The target was a DUF4148 domain-containing protein.

Target sequence: MLKYFTFAAVGLSTLMLPMAAQAGELTQREIHQERRIAQGVKSGELNPQELRNLQRREASIAAQRFRFAHNGNGLQPWERRIVNQRLDNVSHSIYKDKHD

Starting antibody Fv, numbered sequentially along each chain: VH: EVQLVESGGDLVKPGGSLKLSCAASRFTSSNYAMSWVRQTPDKRLEWVATISSDGSNKYYPDSVKGRFTISRDNAKNTLYLQMSSLRSEDTAMYYCARNYFFILEYWGQGTSVTVSS VL: DVVMTQTPLSLPVSLGDQASISCRSSQSIDEFLIFNSLHWYLQKPGQSPKVLMYKHYNLESGVSDRFSGSGSGTDFTLKISRVEAEDLGVYFCSQSYFYPYTFGAGTKLELK

Modelled complex:
């Protein structure tokens, strides 16, 4: 029951928010994108299909960042670049979905 | 409390047109997505249309796409449904609703549309 | 289109009874943590439908503890632990996971 309806501050990354506050810039970008998605759902600019696609991609990015950070060498610059590129692509998709 | 009042329902012949209105009060409609839902004589509910808070996005099921147009005038706090090429299966009580995310949080009292020869 | 099948279509009860209403979807409805994709509405006699919200996403104290929802995938249930006169009417389930949004045919909760 408690997991069925949440807002942007607790949304997709509810299980990841404590780690996000500690993980720095990339985690803050992920939280920002979640807020944009939630705002788009609230305004009706995003439909259920677009929401599902964006959330799946956000979860994949968060999982990849977590694996990069915990593979024994910490988050390397080239790994950070990969995550940032994926976040840029999602940011563009959120904009496009809100405007189509 | 939130108030939604539909109007414009009428008896029309097949192929005809009709424009429904929904007057919103006691809230600022420009902050919310809004929807039309209809209840057919057999009491079934069918989603008809949804419009984003600023009117930039509109969504319809295939059953009405191309025949119905949802619109809004946020300065007048009013939602519209323009219906054309009406069919007998469009006969229903038409409700407007205020969205809270994907939930239809508040519903009006409805306006009756009858399409018959 | 996702077909929502409610059973029973009519549920006669006495006041104080426990009631259970089933809703099945023709496709699996996944849940994401940020929104609820299955909803319940109550239409009392002579009224328009009204959302029946679980207390966690309805912050008002008016939501009765007597109502509980459960289920996942394709099978969903609404339970009323003790039926009161204010609970009588037609209950509709609805899904918003797939376009188009679709509703069940309704379950009429009525006195024996």
């Amino acid at each position: 029951m408690l997991k069925y309806f949440t807002f942007a501050a607790v949304g997709l990354s509810t299980l990841m928010l404590p780690m996000a506050a500690q993980a720095g810039e990339l985690t803050q970008r992920e939280i920002h994108q979640e807020r944009r998605i939630a705002q788009g759902v609230k305004s009706g600019e995003l439909n259920p299909q677009e929401l599902r696609n964006l959330q799946r991609r956000e979860a994949s990015i968060a999982a990849q960042r977590f694996r990069f950070a915990h593979n024994g060498n910490g988050l390397q610059p080239w790994e950070r670049r990969i995550v940032n590129q994926r976040l840029d692509n999602v940011s563009h998709s959120i904009y496009k979905d809100k405007h189509d | 409390e939130v108030q939604l009042v539909e109007s414009g329902g009428d008896l029309v012949k097949p192929g005809g047109s009709l424009k429904l209105s929904c007057a919103a009060s006691r809230f600022t409609s420009s902050n919310y997505a809004m929807s039309w839902v209809r209840q057919t004589p057999d009491k079934r509910l069918e989603w008809v249309a949804t419009i984003s808070s600023d009117g930039s996005n509109k969504y319809y099921p295939d059953s009405v796409k191309g025949r119905f147009t949802i619109s809004r005038d946020n300065a007048k706090n009013t939602l519209y449904l323009q219906m054309s090429s009406l069919r007998s299966e469009d006969t229903a009580m038409y409700y407007c609703a205020r969205n809270y995310f994907f939930i239809l949080e508040y519903w009006g009292q409805g306006t009756s549309v009858t399409v018959s020869s | 289109d996702v077909v929502m099948t409610q059973t029973p279509l009519s549920l006669p009860v006495s006041l104080g009874d426990q009631a259970s209403i089933s809703c099945r979807s023709s496709q699996s409805i996944d849940e994401f943590l940020i929104f609820n994709s299955l909803h319940w509405y109550l239409q009392k006699p002579g009224q328009s439908p009204k959302v029946l919200m679980y207390k966690h996403y309805n912050l008002e104290s008016g939501v009765s503890d007597r109502f509980s929802g459960s289920g996942s995938g394709t099978d969903f249930t609404l339970k009323i632990s003790r039926v009161e006169a204010e609970d009588l009417g037609v209950y509709f389930c609805s899904q918003s996971y797939f376009y188009p949004y679709t509703f069940g045919a309704g379950t009429k909760l009525e006195l024996k």

All structures and binding effects described here were predicted by computation, and none was measured experimentally.

The first mutant, light Phe35 to Trp, was predicted to be neutral for binding. The substitution enlarged an aromatic side chain in CDR-L1, but neither version of the binder could be placed reliably on the target, leaving no contacts to compare. The starting design remained the running best.

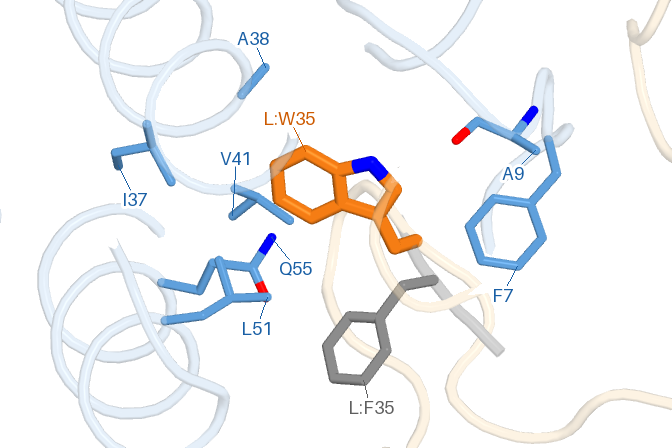
Light Phe35 (gray) to Trp (orange), with target residues including Phe7, Val41, Leu51 and Gln55 in blue. The close-ups each come from a single predicted structure, whose polar contacts are dashed; the text goes by what most predictions agree on, which may be fewer bonds.

Carrying heavy Ser53 to Thr, the binder was expected to attach more firmly. A credible pose emerged, in which this CDR-H2 threonine lay against target Ser43 and formed a backbone-to-backbone hydrogen bond with it. Serine has the same backbone groups, so the added methyl may have helped through packing or by steadying the loop. This mutant became the running best.

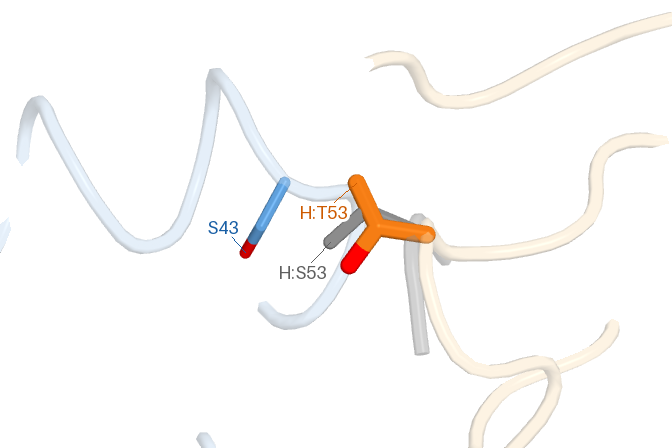
Heavy Ser53 to Thr, with target Ser43.

With heavy Tyr59 to Leu and light Tyr97 to Phe in place, modelled binding was worse. Heavy Tyr59 in CDR-H2 had hydrogen-bonded to the backbone of target Gly44 and Glu45 and rested against Asn47. Light Tyr97 in CDR-L3 had met target Arg52 through packing and a backbone hydrogen bond. Both hydroxyls were removed and the pose became uncertain, but neither substitution could be blamed alone. Both were dropped.

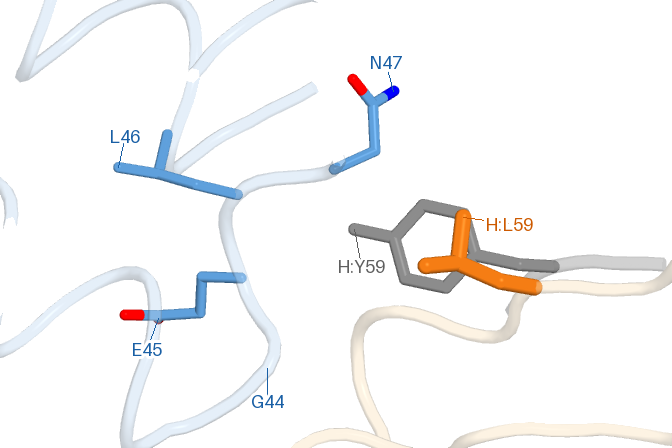
Heavy Tyr59 to Leu, with target Gly44, Glu45, Leu46 and Asn47.

Heavy Phe101 to Gly with light Tyr99 to Pro amounted to a large predicted downgrade. Heavy Phe101 in CDR-H3 had covered target Ala38, Val41 and Lys42 on a helix, while light Tyr99 in CDR-L3 had lain against target Pro48. The mutant had no reliable pose and was discarded. Losing the rings probably cost nonpolar packing, and glycine or proline could also have altered loop shape.

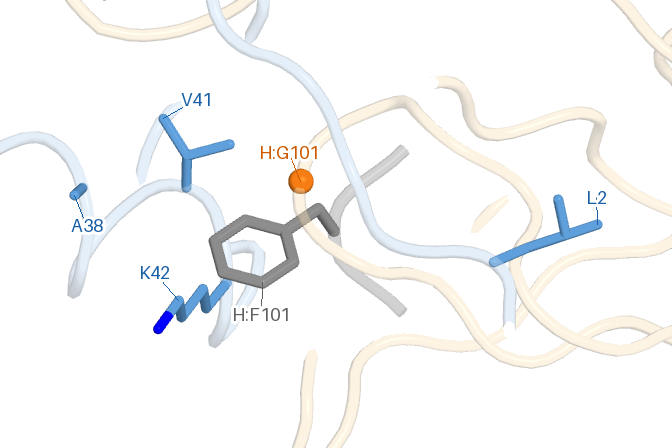
Heavy Phe101 to Gly, with target Leu2, Ala38, Val41 and Lys42.

A binder carrying heavy Tyr59 to Glu and light Leu33 to Pro was predicted to attach less firmly. Glutamate brought a negative charge to a position that had contacted target Glu45. Proline could have distorted CDR-L1, where light Leu33 had engaged target Gln55 by packing and a backbone hydrogen bond. With the new pose unresolved, either explanation remained tentative, and the running best stood.

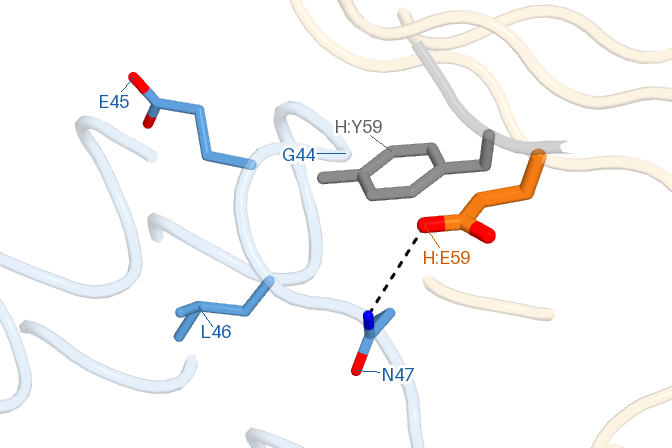
Heavy Tyr59 to Glu, with target Gly44 through Asn47.

With heavy Phe101 to Val and light Glu31 to Gly, computed binding was also worse. Valine may have been too small to cover target Ala38, Val41 and Lys42 as the ring had. Light Glu31 had made no consistent target contact, although glycine there could have loosened CDR-L1. No dependable pose was obtained, and the pair was not kept.

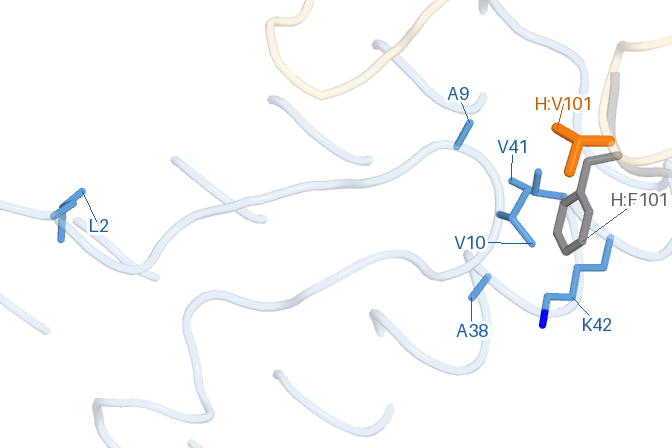
Heavy Phe101 to Val, with target residues including Ala38, Val41 and Lys42.

Heavy Ala33 to Glu with heavy Tyr59 to Leu was a severe downgrade in predicted binding. The CDR-H1 alanine had just grazed target Lys42, Ser43 and Gly44, where a longer, charged side chain might not fit. Leucine also lacked the tyrosine hydroxyl for bonding to the target backbone. The mutant could not be positioned with confidence and was set aside.

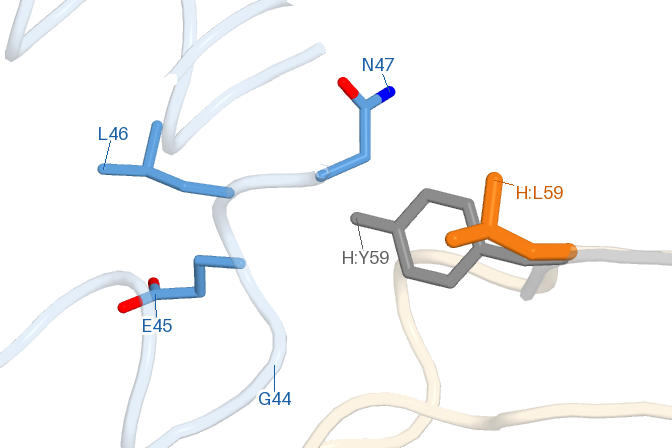
Heavy Tyr59 to Leu, overlaid on the earlier design's pose, with target Gly44 through Asn47.

Carrying light Phe98 to Leu, the binder was expected to attach about as firmly as the running best. This CDR-L3 residue exchanged packing against target Arg52 for packing against target Gln49. The pose moved, and light Phe32 lost contact with target Leu51 and Gln55. The ring at light position 98 thus appeared dispensable, but leucine was not adopted.

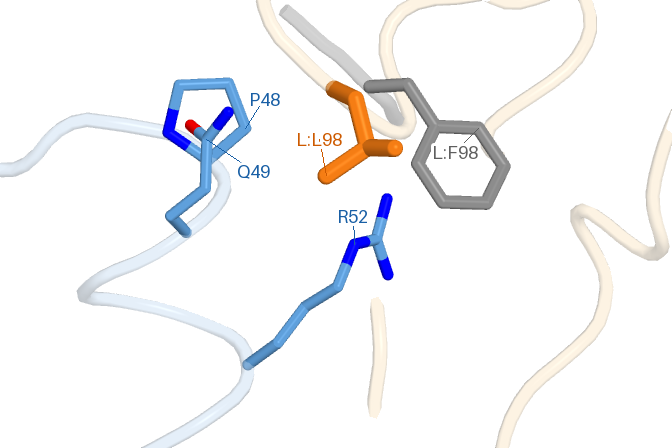
Light Phe98 to Leu, with target Pro48, Gln49 and Arg52.

With heavy Phe101 to Tyr in place, modelled binding was about the same. The ring still covered target Ala38, Val41 and Lys42, although the binder shifted and heavy Asn57 lost a hydrogen bond to the backbone of target Asp100. Alongside the glycine and valine double mutants, this suggested a preference for an aromatic ring here. Phenylalanine was retained.

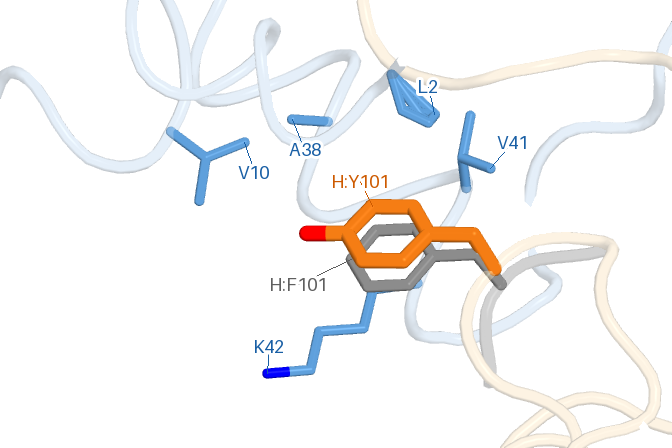
Heavy Phe101 to Tyr, with target residues including Ala38, Val41 and Lys42.

Heavy Phe102 to Leu with light Ser96 to Asn was computed to be roughly neutral. In CDR-H3, phenylalanine had reached target Val41, Pro48 and Leu51, whereas leucine kept only Val41 in a shifted pose. Light position 96 in CDR-L3 merely brushed target Pro48 before and after. The contacts did not explain why reduced packing was tolerated, and the running best was unchanged.

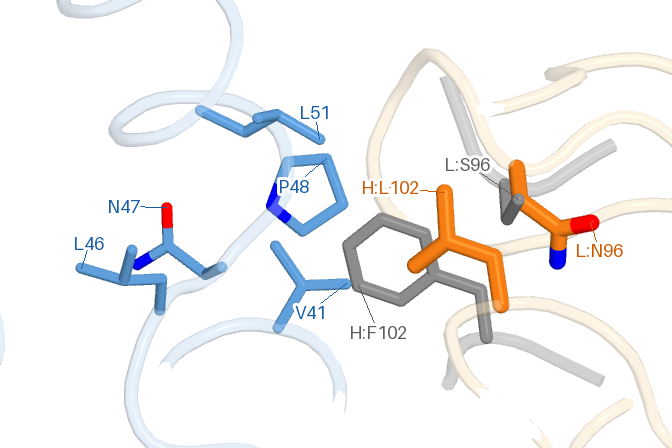
Heavy Phe102 to Leu and light Ser96 to Asn, with target residues including Val41, Pro48 and Leu51.

Carrying light Leu38 to Gly and light Phe98 to Asn, the binder was predicted to attach far more firmly. Light Asn98 replaced packing against target Arg52 with a hydrogen bond, a natural pairing of an amide with arginine. Light position 38 in CDR-L1 had no persistent target contact in either form, but could have acted through loop shape. As the pose moved, heavy Tyr100 gained packing against target Lys42, and heavy Glu105 hydrogen-bonded to target Tyr4.

There were apparent costs: heavy Asp54 approached the like-charged target Glu45, which lost its packing with heavy Asn57 and its backbone hydrogen bond with heavy Tyr59. Light Phe32 also left target Leu51. The gain could not be assigned to either substitution alone, and both entered the running best.

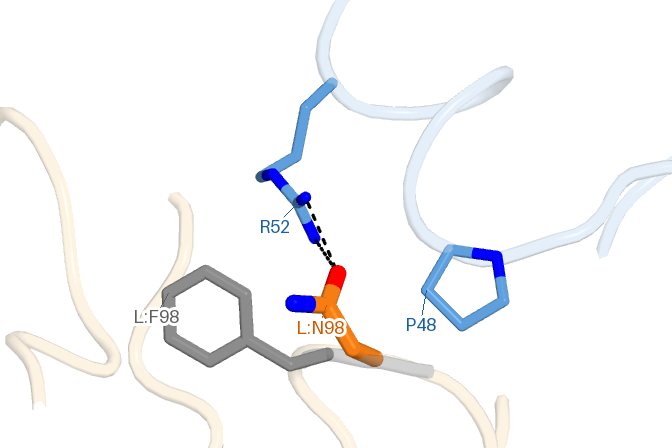
Light Phe98 to Asn, with target Pro48 and Arg52.

Heavy Tyr59 to Trp was an essentially neutral substitution for predicted binding. Tyrosine had hydrogen-bonded to the backbone of target Gly44 and touched Asn47. Tryptophan instead spread over target Gly44, Glu45 and Asn47, and heavy Asn57 regained contact with target Glu45. Broader packing may have offset the lost bond. The substitution was not carried forward.

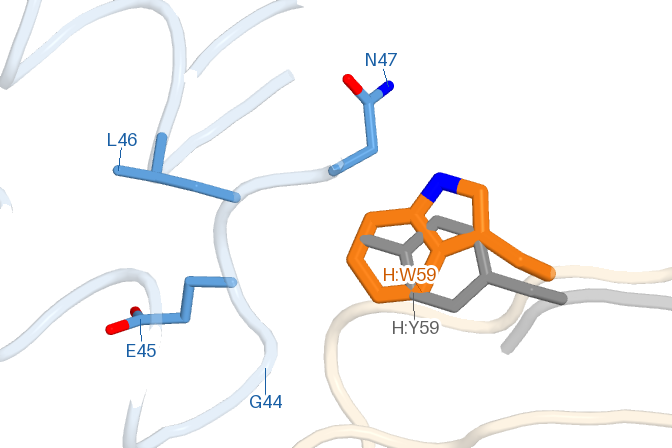
Heavy Tyr59 to Trp, with target Gly44 through Asn47.

Bearing heavy Tyr59 to Val, the binder was expected to hold with much the same firmness. Valine kept neither of the tyrosine's contacts with target Gly44 and Asn47, while light Phe35 gained packing against target Leu51. Tyrosine stayed, but appeared unnecessary in this background, a caution against blaming the earlier double mutants on its loss alone.

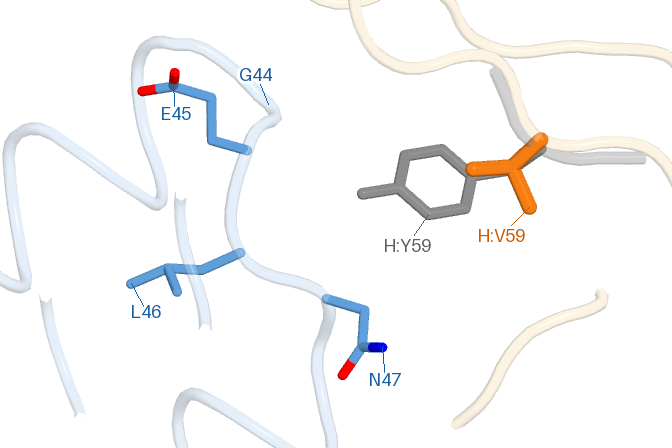
Heavy Tyr59 to Val, with target Gly44 through Asn47.

With heavy Tyr100 to Trp and light Glu31 to Asp in place, predicted binding was far worse. The CDR-H3 tyrosine had contacted target Tyr4 and Lys42, whereas tryptophan met target Lys3. The shorter light Asp31 preserved a salt bridge that glutamate now made with target Arg56, but lost the accompanying packing.

Heavy Phe101 also left target Ala38, heavy Glu105 lost its bond to target Tyr4, and light Ile34 moved from target Thr6 to Leu51. Renewed contacts of heavy Asn57 and Tyr59 with target Glu45 evidently did not compensate. Tryptophan may have been too bulky, although its effect was not isolated. Neither substitution was kept.

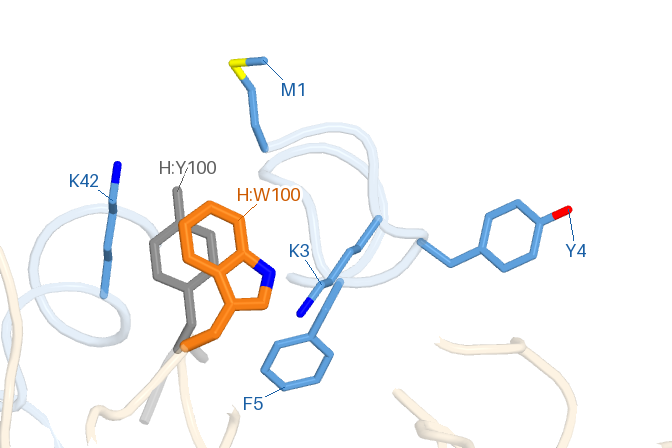
Heavy Tyr100 to Trp, with target residues including Lys3, Tyr4 and Lys42.

Heavy Phe102 to Trp was a downgrade to modelled binding. The larger ring kept target Val41 and Leu51 but exchanged Asn47 and Pro48 for Tyr4 and Phe5. Heavy Glu105 lost its hydrogen bond to target Tyr4, while heavy Tyr100 bonded to the backbone of target Met1 and heavy Asn57 met target Glu45. Since leucine had been tolerated earlier, excess bulk was a plausible cause. Phenylalanine remained.

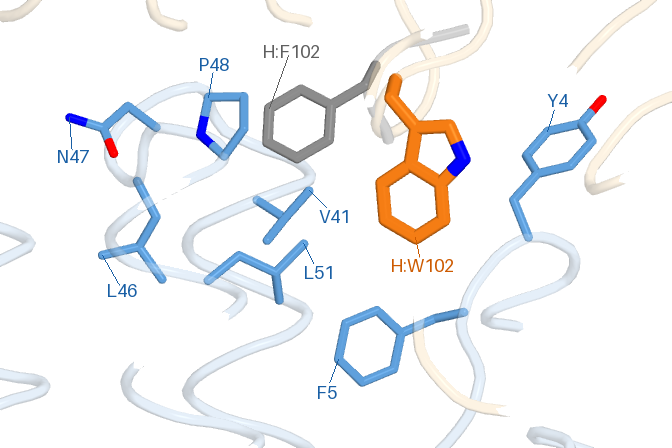
Heavy Phe102 to Trp, with target residues including Tyr4, Phe5, Val41, Pro48 and Leu51.

Carrying heavy Asn57 to Lys and heavy Tyr100 to Ile, the binder was predicted to attach more firmly. The CDR-H2 asparagine had only skimmed target Gly44, Glu45, Lys98 and Asp100. Lysine formed a salt bridge with target Asp100, hydrogen-bonded to the backbone of Glu45 and Asp97, and lay against Glu45 and Asp100. Heavy Ile100 preserved packing with target Tyr4 and Lys42, and light Phe35 gained contact with target Leu51. A long, positive side chain seemed well suited to the acidic patch, though isoleucine may also have contributed. The pair joined the running best.

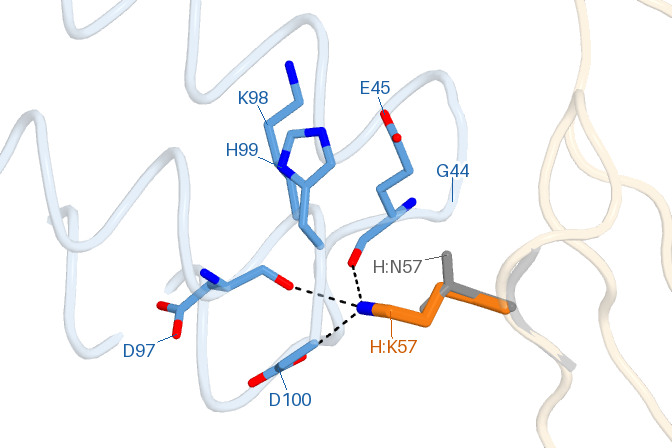
Heavy Asn57 to Lys, with target residues including Glu45, Asp97 and Asp100.

With heavy Glu105 to Met and light Ser96 to Ile in place, computed binding was much worse. The CDR-H3 glutamate had hydrogen-bonded to target Tyr4, whereas methionine made no lasting contact. The binder shifted, separating heavy Ile100 from target Tyr4 and Lys42, and heavy Phe101 from target Tyr4. Light Ile96, like serine, scarcely reached target Pro48. Loss of a polar anchor may have unsettled CDR-H3, but an indirect effect of isoleucine could not be excluded. Both were rejected.

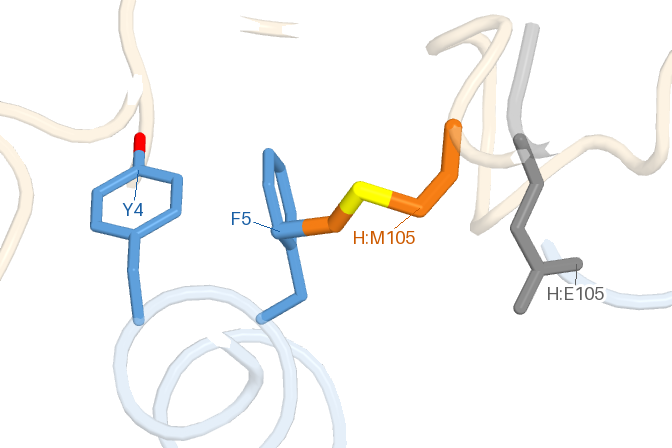
Heavy Glu105 to Met, with target Tyr4 and Phe5.

The overall best design combined heavy Ser53 to Thr, Asn57 to Lys and Tyr100 to Ile with light Leu38 to Gly and Phe98 to Asn. It was predicted to bind far better than the starting design, and its interface was modelled with moderate confidence.

Final sequence: VH: EVQLVESGGDLVKPGGSLKLSCAASRFTSSNYAMSWVRQTPDKRLEWVATISTDGSKKYYPDSVKGRFTISRDNAKNTLYLQMSSLRSEDTAMYYCARNIFFILEYWGQGTSVTVSS VL: DVVMTQTPLSLPVSLGDQASISCRSSQSIDEFLIFNSGHWYLQKPGQSPKVLMYKHYNLESGVSDRFSGSGSGTDFTLKISRVEAEDLGVYFCSQSYNYPYTFGAGTKLELK

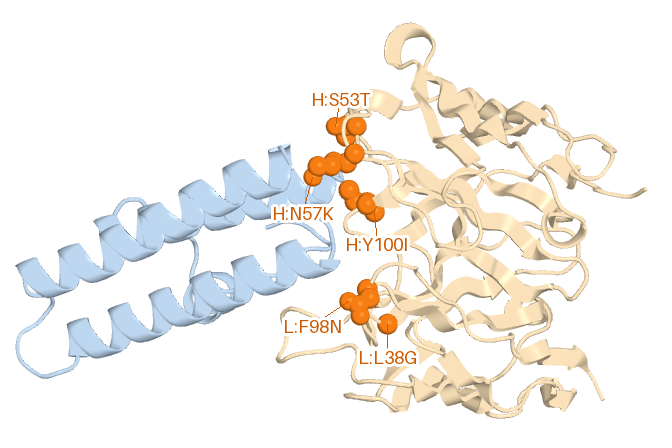
The final complex, with the target in pale blue, the binder in pale orange and the substituted side chains as orange spheres.

Overall, the predictions favored a hydrophobic CDR-H3, with heavy Ile100, Phe101 and Phe102 covering target Tyr4, Phe5 and the helical surface around Ala38, Val41, Lys42, Pro48 and Leu51. Phenylalanine or tyrosine suited heavy position 101, and a hydrogen-bond acceptor for target Tyr4 appeared useful at heavy position 105. In CDR-H2, they favored heavy Thr53 against target Ser43 and a long, positive heavy Lys57 reaching target Asp100, while heavy position 59 tolerated tryptophan or valine.

The favored light chain offered a polar Asn98, introduced together with Gly38, to target Arg52 and an acidic Glu31 to target Arg56. Aromatic light Phe35, Tyr97 and Tyr99 lined the target stretch from Asn47 to Gln55, and light Tyr54, Lys55, Glu60 and Ser61, which were never varied, engaged the target's N-terminal segment.

The predictions argued most directly against tryptophan at heavy position 102. From paired substitutions only, they also discouraged tryptophan at heavy 100, small residues at heavy 101, methionine at heavy 105, glutamate at heavy 33, and proline at light 33 or 99.